Nanobody design against the phosphocarrier protein HPr

The target is the phosphocarrier protein HPr from an Actinomycetes bacterium.

Target sequence: MPDSSAALSAMCEVVVGSAAGLHARPAAIVVQTASKLQAAITIQKDDGPVINARSIMSLLTGGIHQGDRIILRAVGESAQDDVKVMADLIAKELDEGTEHH

Starting nanobody, numbered sequentially along the chain, as is the target: DVQLVESGGGSVQAGGSLRLSCAASGKTISTYTIGWFRQAPGKEREGVAAGGGNGLITYYADSVKGRFTVSLDNAENTVYLQMNSLKPEDTALYYCAASTESPRRVFDPSEYDYWGQGTQVTVSS

Folding the sequences together gives this model.
């Protein structure tokens, strides 16, 4: 029998903080974090494709830039905790060298 | 201490809209995480939306996604909850609450230190 918990999903909106958007090093960090979380997390920008946060190829092709407002959805027992971890990460500047060049 | 006052509640028909306000006094509202909670008769209090003062991250419960929007007006020291496409199931007493820390679980009422007294929203079919 499944748990009686109705909180097997969570959602938030986050503004992307990394100057490079979700490309290169920021994308790799997002994928690494998503792979360690229990919940399955997806990312969606506007009416674009739903992106599996564990797929580097999907993330790199998503066209997500700094300042974009994106939707994070998490499904799983830890969904609320995991979506918060991912949102906090995405809101930060993750690429320590993005201002160069 | 911050004091919170909700306003903007009322009665509307299903499909209608309301905008709730959470006005803060004593402290700057943007330094807090603000959560919106609701409680219908005979039900537990539930979180519907929450966001930090910088506006970068906003959480929504699945039951209100796409219909409710949180916004901040720093000049008025006020957070708004725009509620569109209202349903009878949205009928409840709505509260805003403030947390001095970043809540670990944004829809857990125990993470919030200051509470308003609530504003009633009634949605009739």

All structures and outcomes here are computed, not measured, so real binding may differ.

With the starting nanobody as the template, what happens on changing leucine 56 to alanine, threonine 58 to serine and tyrosine 59 to asparagine? In this CDR2 stretch, Leu56 rests on HPr Val15, Leu56 and Thr58 hydrogen-bond backbone to backbone with HPr Val15 and Glu13 respectively, and Tyr59 lies against HPr Cys12, Val83 and Lys84.

Result: The calculation strongly disfavors this mutant and finds no reliable pose. All three side chains shrink, probably leaving too little surface to support the backbone pairing.

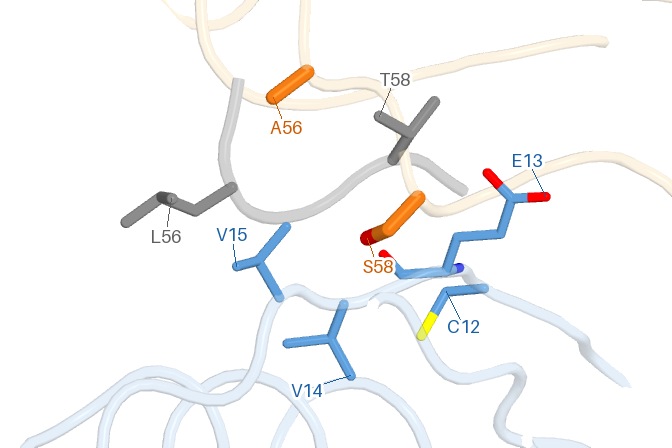
Ala56 and Ser58 overlaid on the template's pose near HPr Glu13 and Val15, with old side chains gray, new ones orange and target residues blue. The close-ups each come from a single predicted structure, whose polar contacts are dashed; a bond that most other predictions lack is treated as absent in the text.

How does the template respond to changing arginine 105 to asparagine and phenylalanine 107 to isoleucine? Both are in CDR3, where Arg105 forms a salt bridge with HPr Asp81 and Phe107 has no lasting target contact.

Result: This mutant is disfavored, and its placement is uncertain. Short, neutral asparagine cannot form the salt bridge, a likely cost, although Ile107 may contribute.

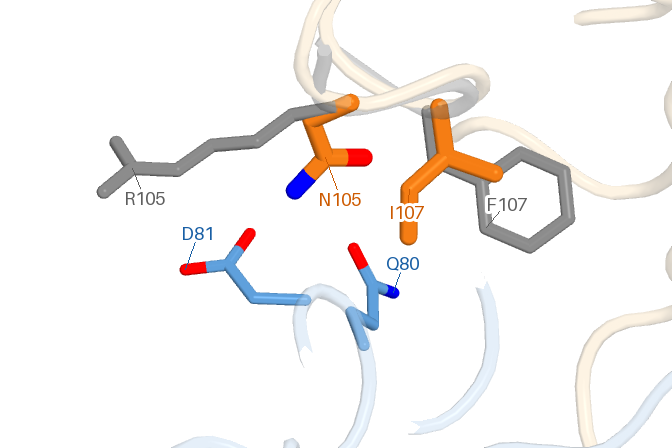
Asn105 and Ile107 overlaid on the template's pose near HPr Gln80 and Asp81.

What about proline 103 to tyrosine, arginine 105 to histidine and phenylalanine 107 to histidine? Pro103 only grazes HPr Lys84, Arg105 pairs with HPr Asp81, and Phe107 makes no regular contact.

Result: The combination is heavily disfavored, with no dependable complex. Histidine is mostly uncharged and probably a poor partner for HPr Asp81, while losing proline may loosen the loop.

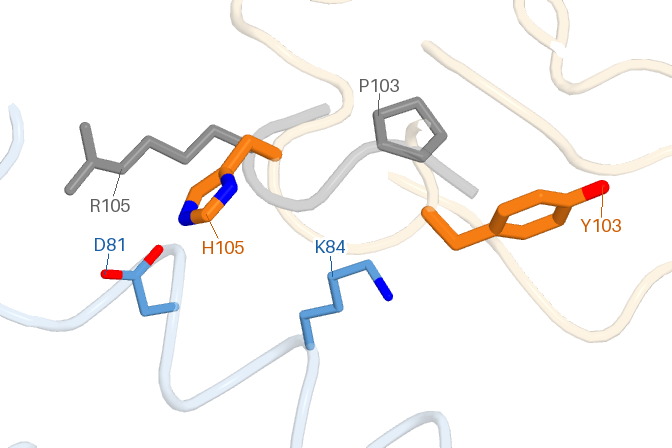
Tyr103 and His105 overlaid on the template's pose near HPr Asp81 and Lys84.

What follows from changing isoleucine 57 to glutamate and phenylalanine 107 to arginine? Ile57, in CDR2, nestles among HPr Val14, Ala87, Asp88 and Ala91, whereas Phe107 has no settled partner.

Result: The calculation comes out strongly against the pair and cannot place the mutant confidently. Glutamate would bring negative charge into a largely nonpolar patch beside HPr Asp88, a plausible cause.

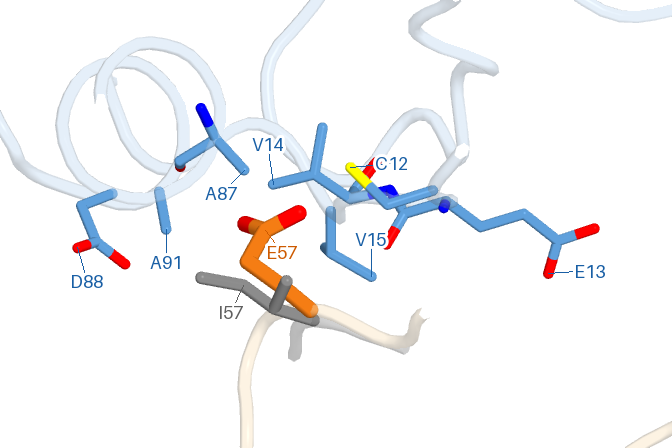
Glu57 overlaid on the template's pose near HPr Val14, Ala87, Asp88 and Ala91.

What is the effect of glycine 52 to tyrosine, leucine 56 to arginine and serine 102 to glutamine? Gly52, in CDR2, makes no consistent contact, Leu56 pairs with and rests on HPr Val15, and Ser102, in CDR3, hydrogen-bonds to HPr Lys84.

Result: This mutant is strongly favored and becomes the template. Tyr52 hydrogen-bonds to HPr Asp88 and packs against it, while Ile57 loses touch with that residue. Arg56 keeps leucine's contacts, and Gln102 leans on HPr Lys84 without the hydrogen bond. Tyrosine's reach to the target helix is an attractive explanation, but the replacements are not tested separately.

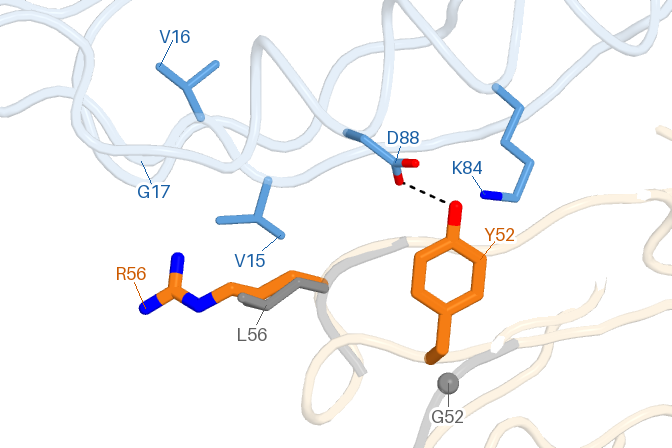
Arg56 and Tyr52 with HPr Val15, Lys84 and Asp88.

How does changing arginine 56 to tyrosine and glutamine 102 to aspartate compare? Arg56 lies on HPr Val15 and bonds to its backbone, and Gln102 rests against HPr Lys84.

Result: The mutant is sharply disfavored and lacks a trustworthy pose. A rigid ring may fit poorly over HPr Val15, and aspartate, though opposite in charge to HPr Lys84, may be repelled by nearby acidic residues.

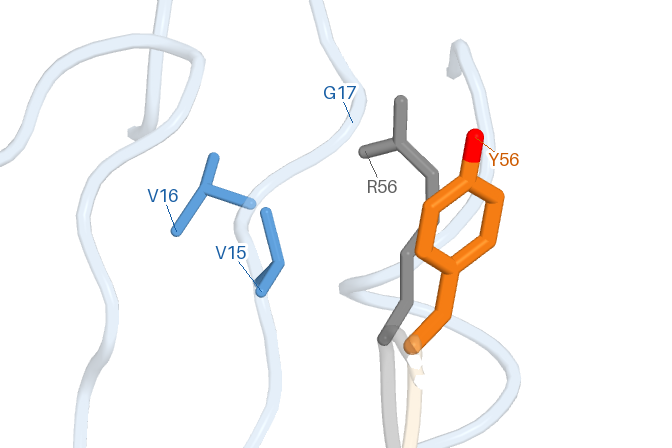
Tyr56 with HPr Val15, Val16 and Gly17.

What if the replacements are tyrosine 52 to threonine and threonine 58 to serine? Tyr52 bonds to and packs against HPr Asp88, and Thr58 pairs with the backbone of HPr Glu13.

Result: These are strongly disfavored by the calculation. Ser58 keeps the pairing and Arg56 gains a hydrogen bond to the backbone of HPr Ala91, but Thr52 no longer holds the target. Its hydroxyl probably cannot reach as far as tyrosine's.

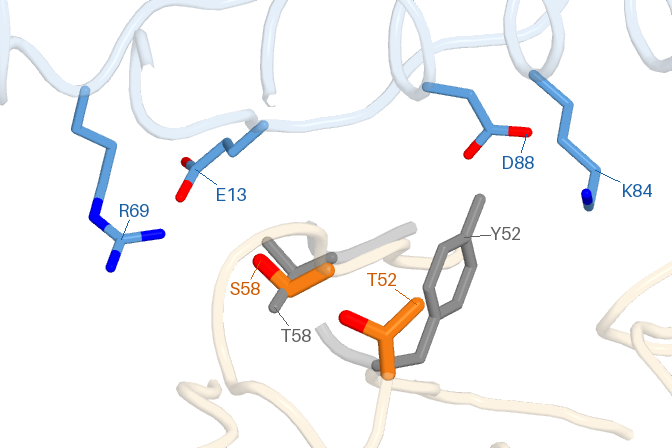
Ser58 and Thr52 with HPr Glu13, Arg69 and Asp88.

What comes of isoleucine 57 to histidine, threonine 58 to glutamate and glutamine 102 to arginine? Ile57 contacts HPr Val14, Ala87 and Ala91, Thr58 pairs with HPr Glu13, and Gln102 touches HPr Lys84.

Result: The calculation heavily disfavors the set, leaving its binding mode unresolved. Each replacement is suspect: histidine puts a polar ring in a nonpolar patch, while glutamate and arginine each approach a target residue of like charge.

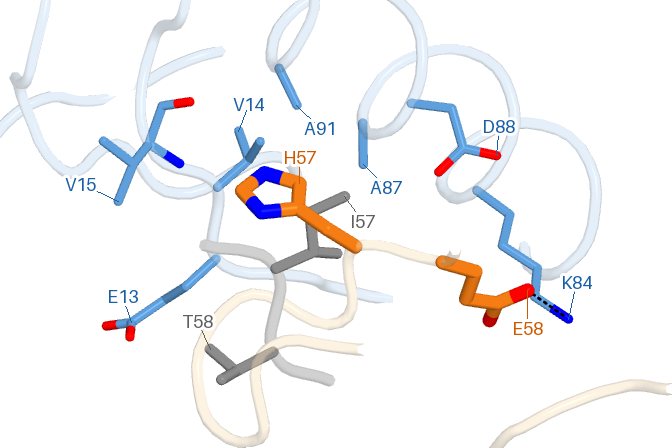
His57 and Glu58 with HPr Glu13, Val14, Ala87 and Ala91.

How do tyrosine 52 to aspartate, threonine 58 to histidine and arginine 104 to glutamate fare? Tyr52 holds HPr Asp88, Thr58 pairs with HPr Glu13, and Arg104, in CDR3, brushes HPr Asp81 and Lys84.

Result: Together they are strongly disfavored, and no convincing pose emerges. The new acidic side chains would face a helix carrying HPr Asp81 and Asp88, so repulsion is a reasonable guess.

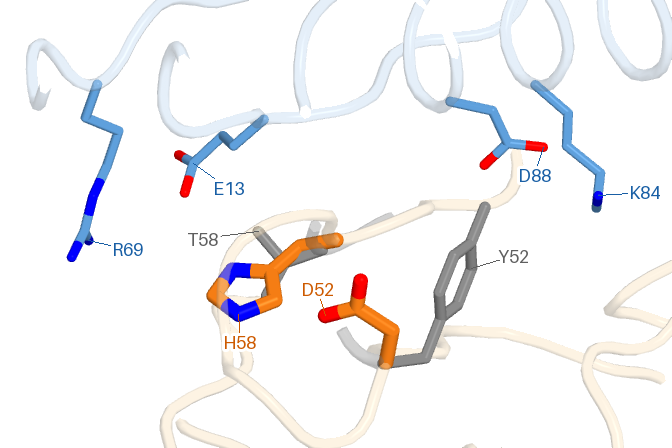
His58 and Asp52 with HPr Glu13, Arg69 and Asp88.

What happens with glycine 55 to glutamine, isoleucine 57 to leucine and arginine 104 to glutamate? The backbone of Gly55, in CDR2, hydrogen-bonds to HPr Arg69, Ile57 covers HPr Val14, Ala87 and Ala91, and Arg104 lightly meets HPr Asp81 and Lys84.

Result: This mutant is greatly disfavored, with an uncertain position on HPr. Leucine preserves nonpolar character, so its different branching, the loss of glycine's flexibility or the charge reversal could be responsible.

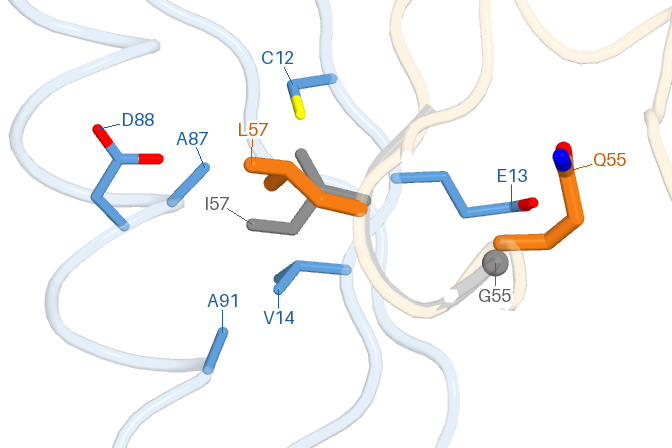
Leu57 and Gln55 with HPr Val14, Ala87 and Ala91.

What does changing glycine 55 to proline and threonine 58 to valine do? Both original residues bond through their backbones, Gly55 to HPr Arg69 and Thr58 to HPr Glu13.

Result: The calculation strongly disfavors it. Val58 preserves the pairing and Ile57 regains contact with HPr Asp88, but Pro55 loses the link to HPr Arg69. Proline's ring may forbid the loop shape that glycine allows.

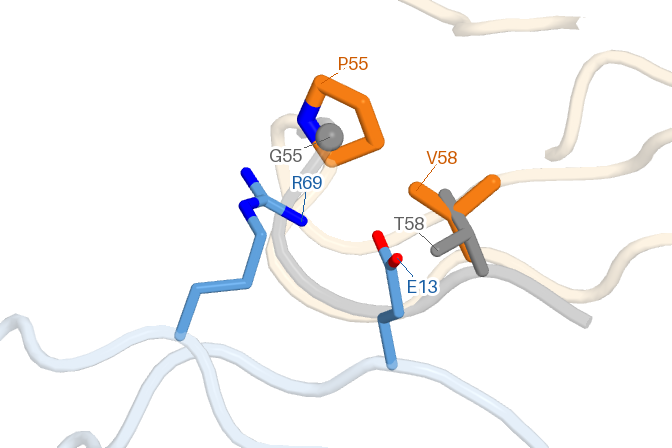
Val58 and Pro55 with HPr Glu13 and Arg69.

What about tyrosine 52 to isoleucine, isoleucine 57 to threonine and proline 103 to aspartate? Tyr52 engages HPr Asp88, Ile57 sits on HPr Val14, Ala87 and Ala91, and Pro103 skims HPr Lys84.

Result: The trio is disfavored by a wide margin and yields no reliable complex. Ile52 cannot hydrogen-bond through its side chain and Thr57 offers less nonpolar surface, both likely weakening the predicted hold on the helix.

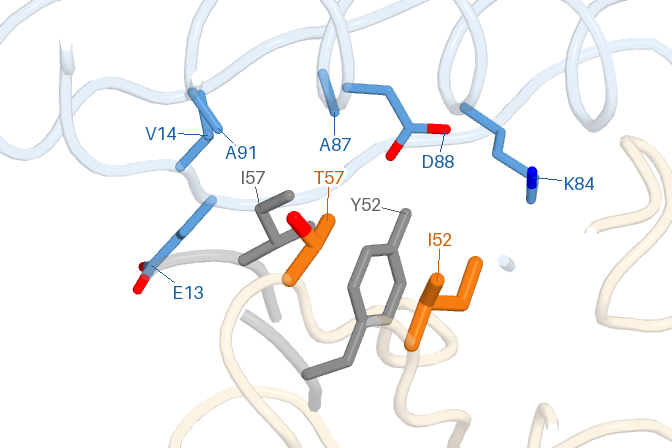
Thr57 and Ile52 with HPr Val14, Ala87, Asp88 and Ala91.

How does the template take threonine 31 to aspartate and threonine 58 to isoleucine? Thr31, in CDR1, has no persistent target contact, and Thr58 pairs with the backbone of HPr Glu13.

Result: The calculation favors this mutant, which becomes the template. Asp31 makes no steady contact either, Ile58 keeps the pairing, and Tyr59 picks up packing against HPr Val83. Isoleucine suits extended strands and may steady this one, though the contacts do not reveal which replacement helps.

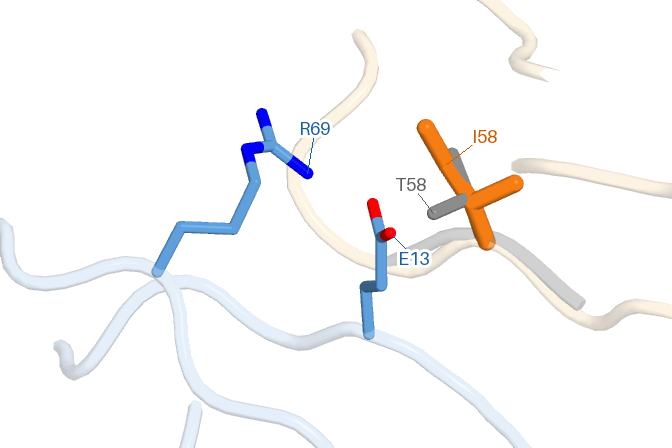
Ile58 with HPr Glu13 and Arg69.

What follows from arginine 56 to valine and valine 106 to isoleucine? Arg56 both pairs with and packs against HPr Val15, while Val106, in CDR3, just reaches HPr Gln80.

Result: The pair is strongly disfavored. Val56 retains the backbone bond but not the packing, and Ile106 remains marginal. Tyr52 also stops packing on HPr Asp88, and Gln102 loses the hydrogen bond it makes to HPr Lys84 in this template. Valine may be too short to cover HPr Val15, letting the binder shift.

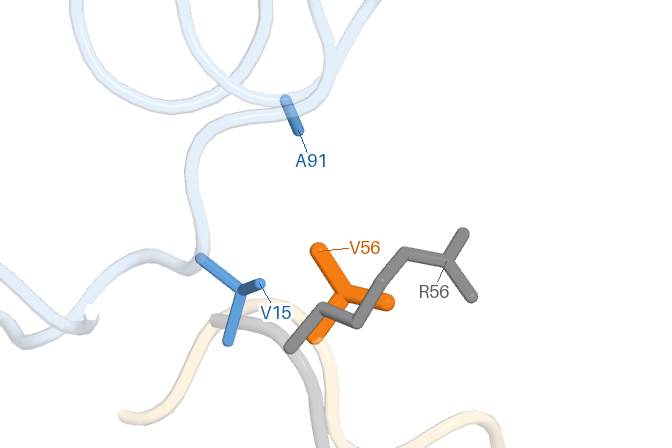
Val56 with HPr Val15 and Ala91.

What is the effect of tyrosine 52 to histidine, isoleucine 58 to phenylalanine and tyrosine 59 to glutamate? Tyr52 holds HPr Asp88, Ile58 pairs with HPr Glu13, and Tyr59 spans HPr Cys12, Val83 and Lys84.

Result: The calculation weighs heavily against this mutant and settles on no clear pose. Glutamate probably cannot replace the ring lying between the target's strand and helix, and histidine has less reach than Tyr52.

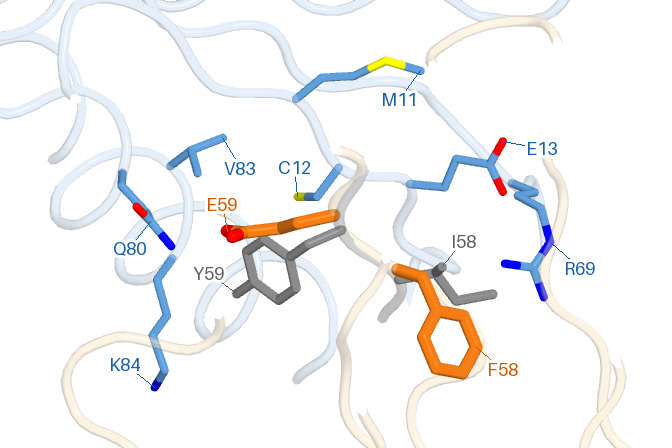
Glu59 and Phe58 overlaid on the template's pose near HPr Cys12, Glu13, Val83 and Lys84.

How do tyrosine 52 to asparagine, glutamine 102 to serine and phenylalanine 107 to tyrosine compare? Tyr52 and Gln102 hydrogen-bond to HPr Asp88 and Lys84 respectively, and Phe107 now grazes HPr Gln80.

Result: They are sharply disfavored, with no credible placement. Ser102 bonds to HPr Lys84 in the starting design, so the shortened side chain at 52 seems the likelier cause.

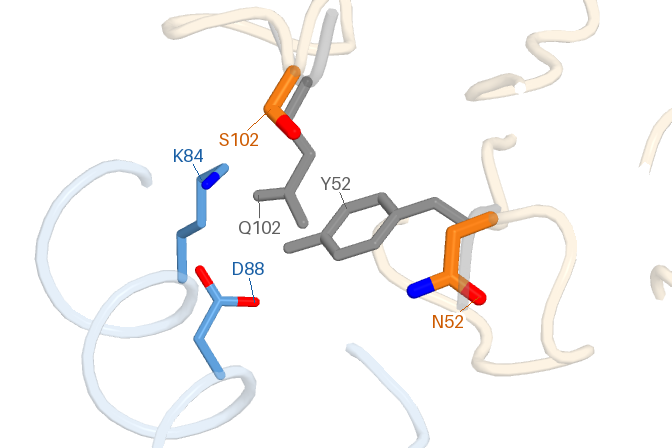
Ser102 and Asn52 overlaid on the template's pose near HPr Lys84 and Asp88.

What if the replacements are isoleucine 57 to asparagine, arginine 105 to valine and valine 106 to threonine? Ile57 fills the patch at HPr Val14, Ala87 and Ala91, Arg105 bridges to HPr Asp81, and Val106 brushes HPr Gln80.

Result: This mutant is strongly disfavored by the calculation, and its pose is in doubt. It gives up both a nonpolar anchor and the charge needed for the salt bridge, either of which could explain the drop.

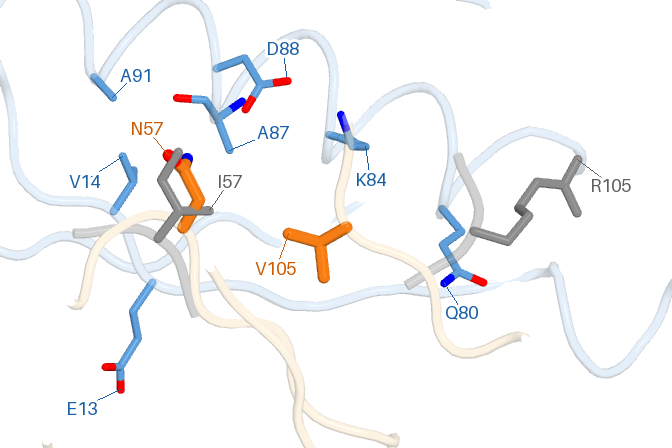
Asn57 and Val105 overlaid on the template's pose near HPr Val14, Gln80, Ala87 and Ala91.

What comes of tyrosine 52 to phenylalanine and proline 103 to leucine? Tyr52 packs against and hydrogen-bonds to HPr Asp88, and Pro103 lies at the fringe of HPr Lys84.

Result: The calculation greatly disfavors the pair and gives no dependable pose. Phenylalanine keeps the ring without the hydroxyl, suggesting that the hydrogen bond matters, although Leu103 may also disturb CDR3.

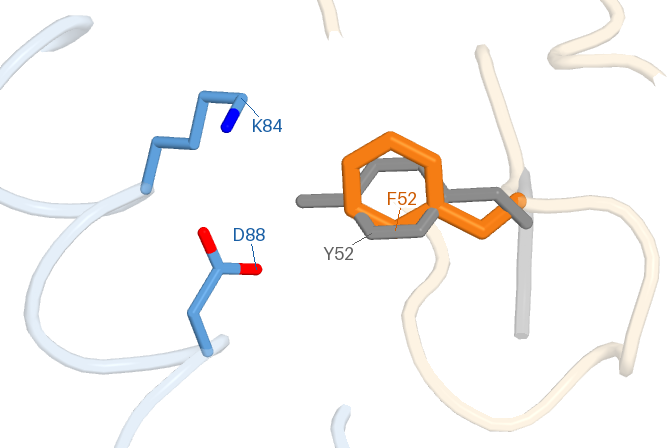
Phe52 with HPr Lys84 and Asp88.

What happens when tyrosine 52 to phenylalanine is combined with tyrosine 59 to tryptophan? Tyr52 bonds to HPr Asp88, and Tyr59 lies against HPr Cys12, Val83 and Lys84.

Result: The mutant is heavily disfavored and cannot be placed with confidence. The missing hydroxyl at 52 is again a suspect, and tryptophan may be too bulky between strand and helix.

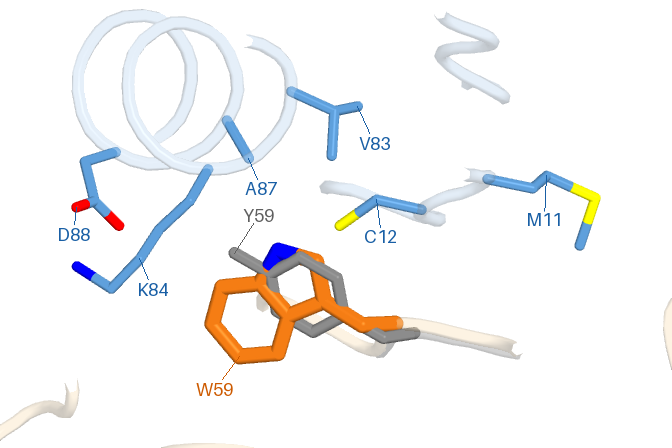
Trp59 with HPr Cys12, Val83 and Lys84.

The best design carries Asp31, Tyr52, Arg56, Ile58 and Gln102. It is strongly favored over the starting nanobody, and its interface is predicted with confidence.

Final sequence: DVQLVESGGGSVQAGGSLRLSCAASGKTISDYTIGWFRQAPGKEREGVAAGYGNGRIIYYADSVKGRFTVSLDNAENTVYLQMNSLKPEDTALYYCAASTEQPRRVFDPSEYDYWGQGTQVTVSS

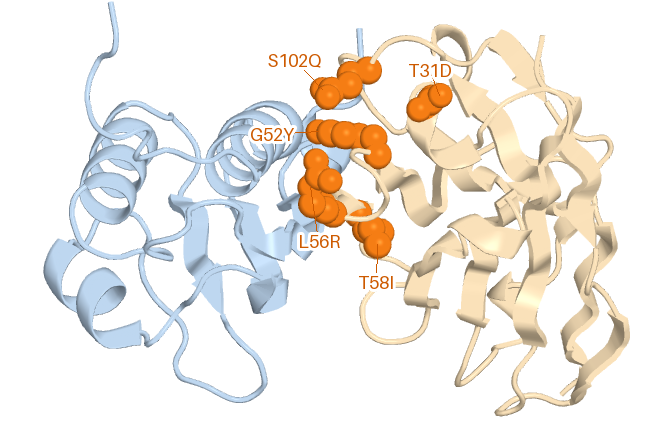
The final complex, with HPr pale blue, the nanobody pale orange and side chains that differ from the start as orange spheres.

The predictions favor a binder that pairs with an HPr strand while gripping the neighboring helix, though every mutant combines replacements, so individual preferences are inferences. Binder positions 56, 58 and 60 make backbone bonds to HPr Val15, Glu13 and Met11. Position 56 appears to need a long, nonaromatic side chain such as arginine or leucine, 58 does well with isoleucine, and glycine at 55 permits the bond to HPr Arg69. Framework Asp62 and Lys65, never varied, add contacts with HPr Ser9 and Met11.

Between strand and helix, the calculation prefers nonpolar Ile57 and aromatic Tyr59. On the helix it prefers Tyr52 reaching HPr Asp88, a neutral hydrogen-bonding residue such as Gln102 at HPr Lys84, and positively charged Arg105 at HPr Asp81. It argues against shortening Tyr52 or removing its hydroxyl, polar residues at 57, resizing Tyr59, proline at 55, losing the charge at 105, and adding acidic side chains that face the helix.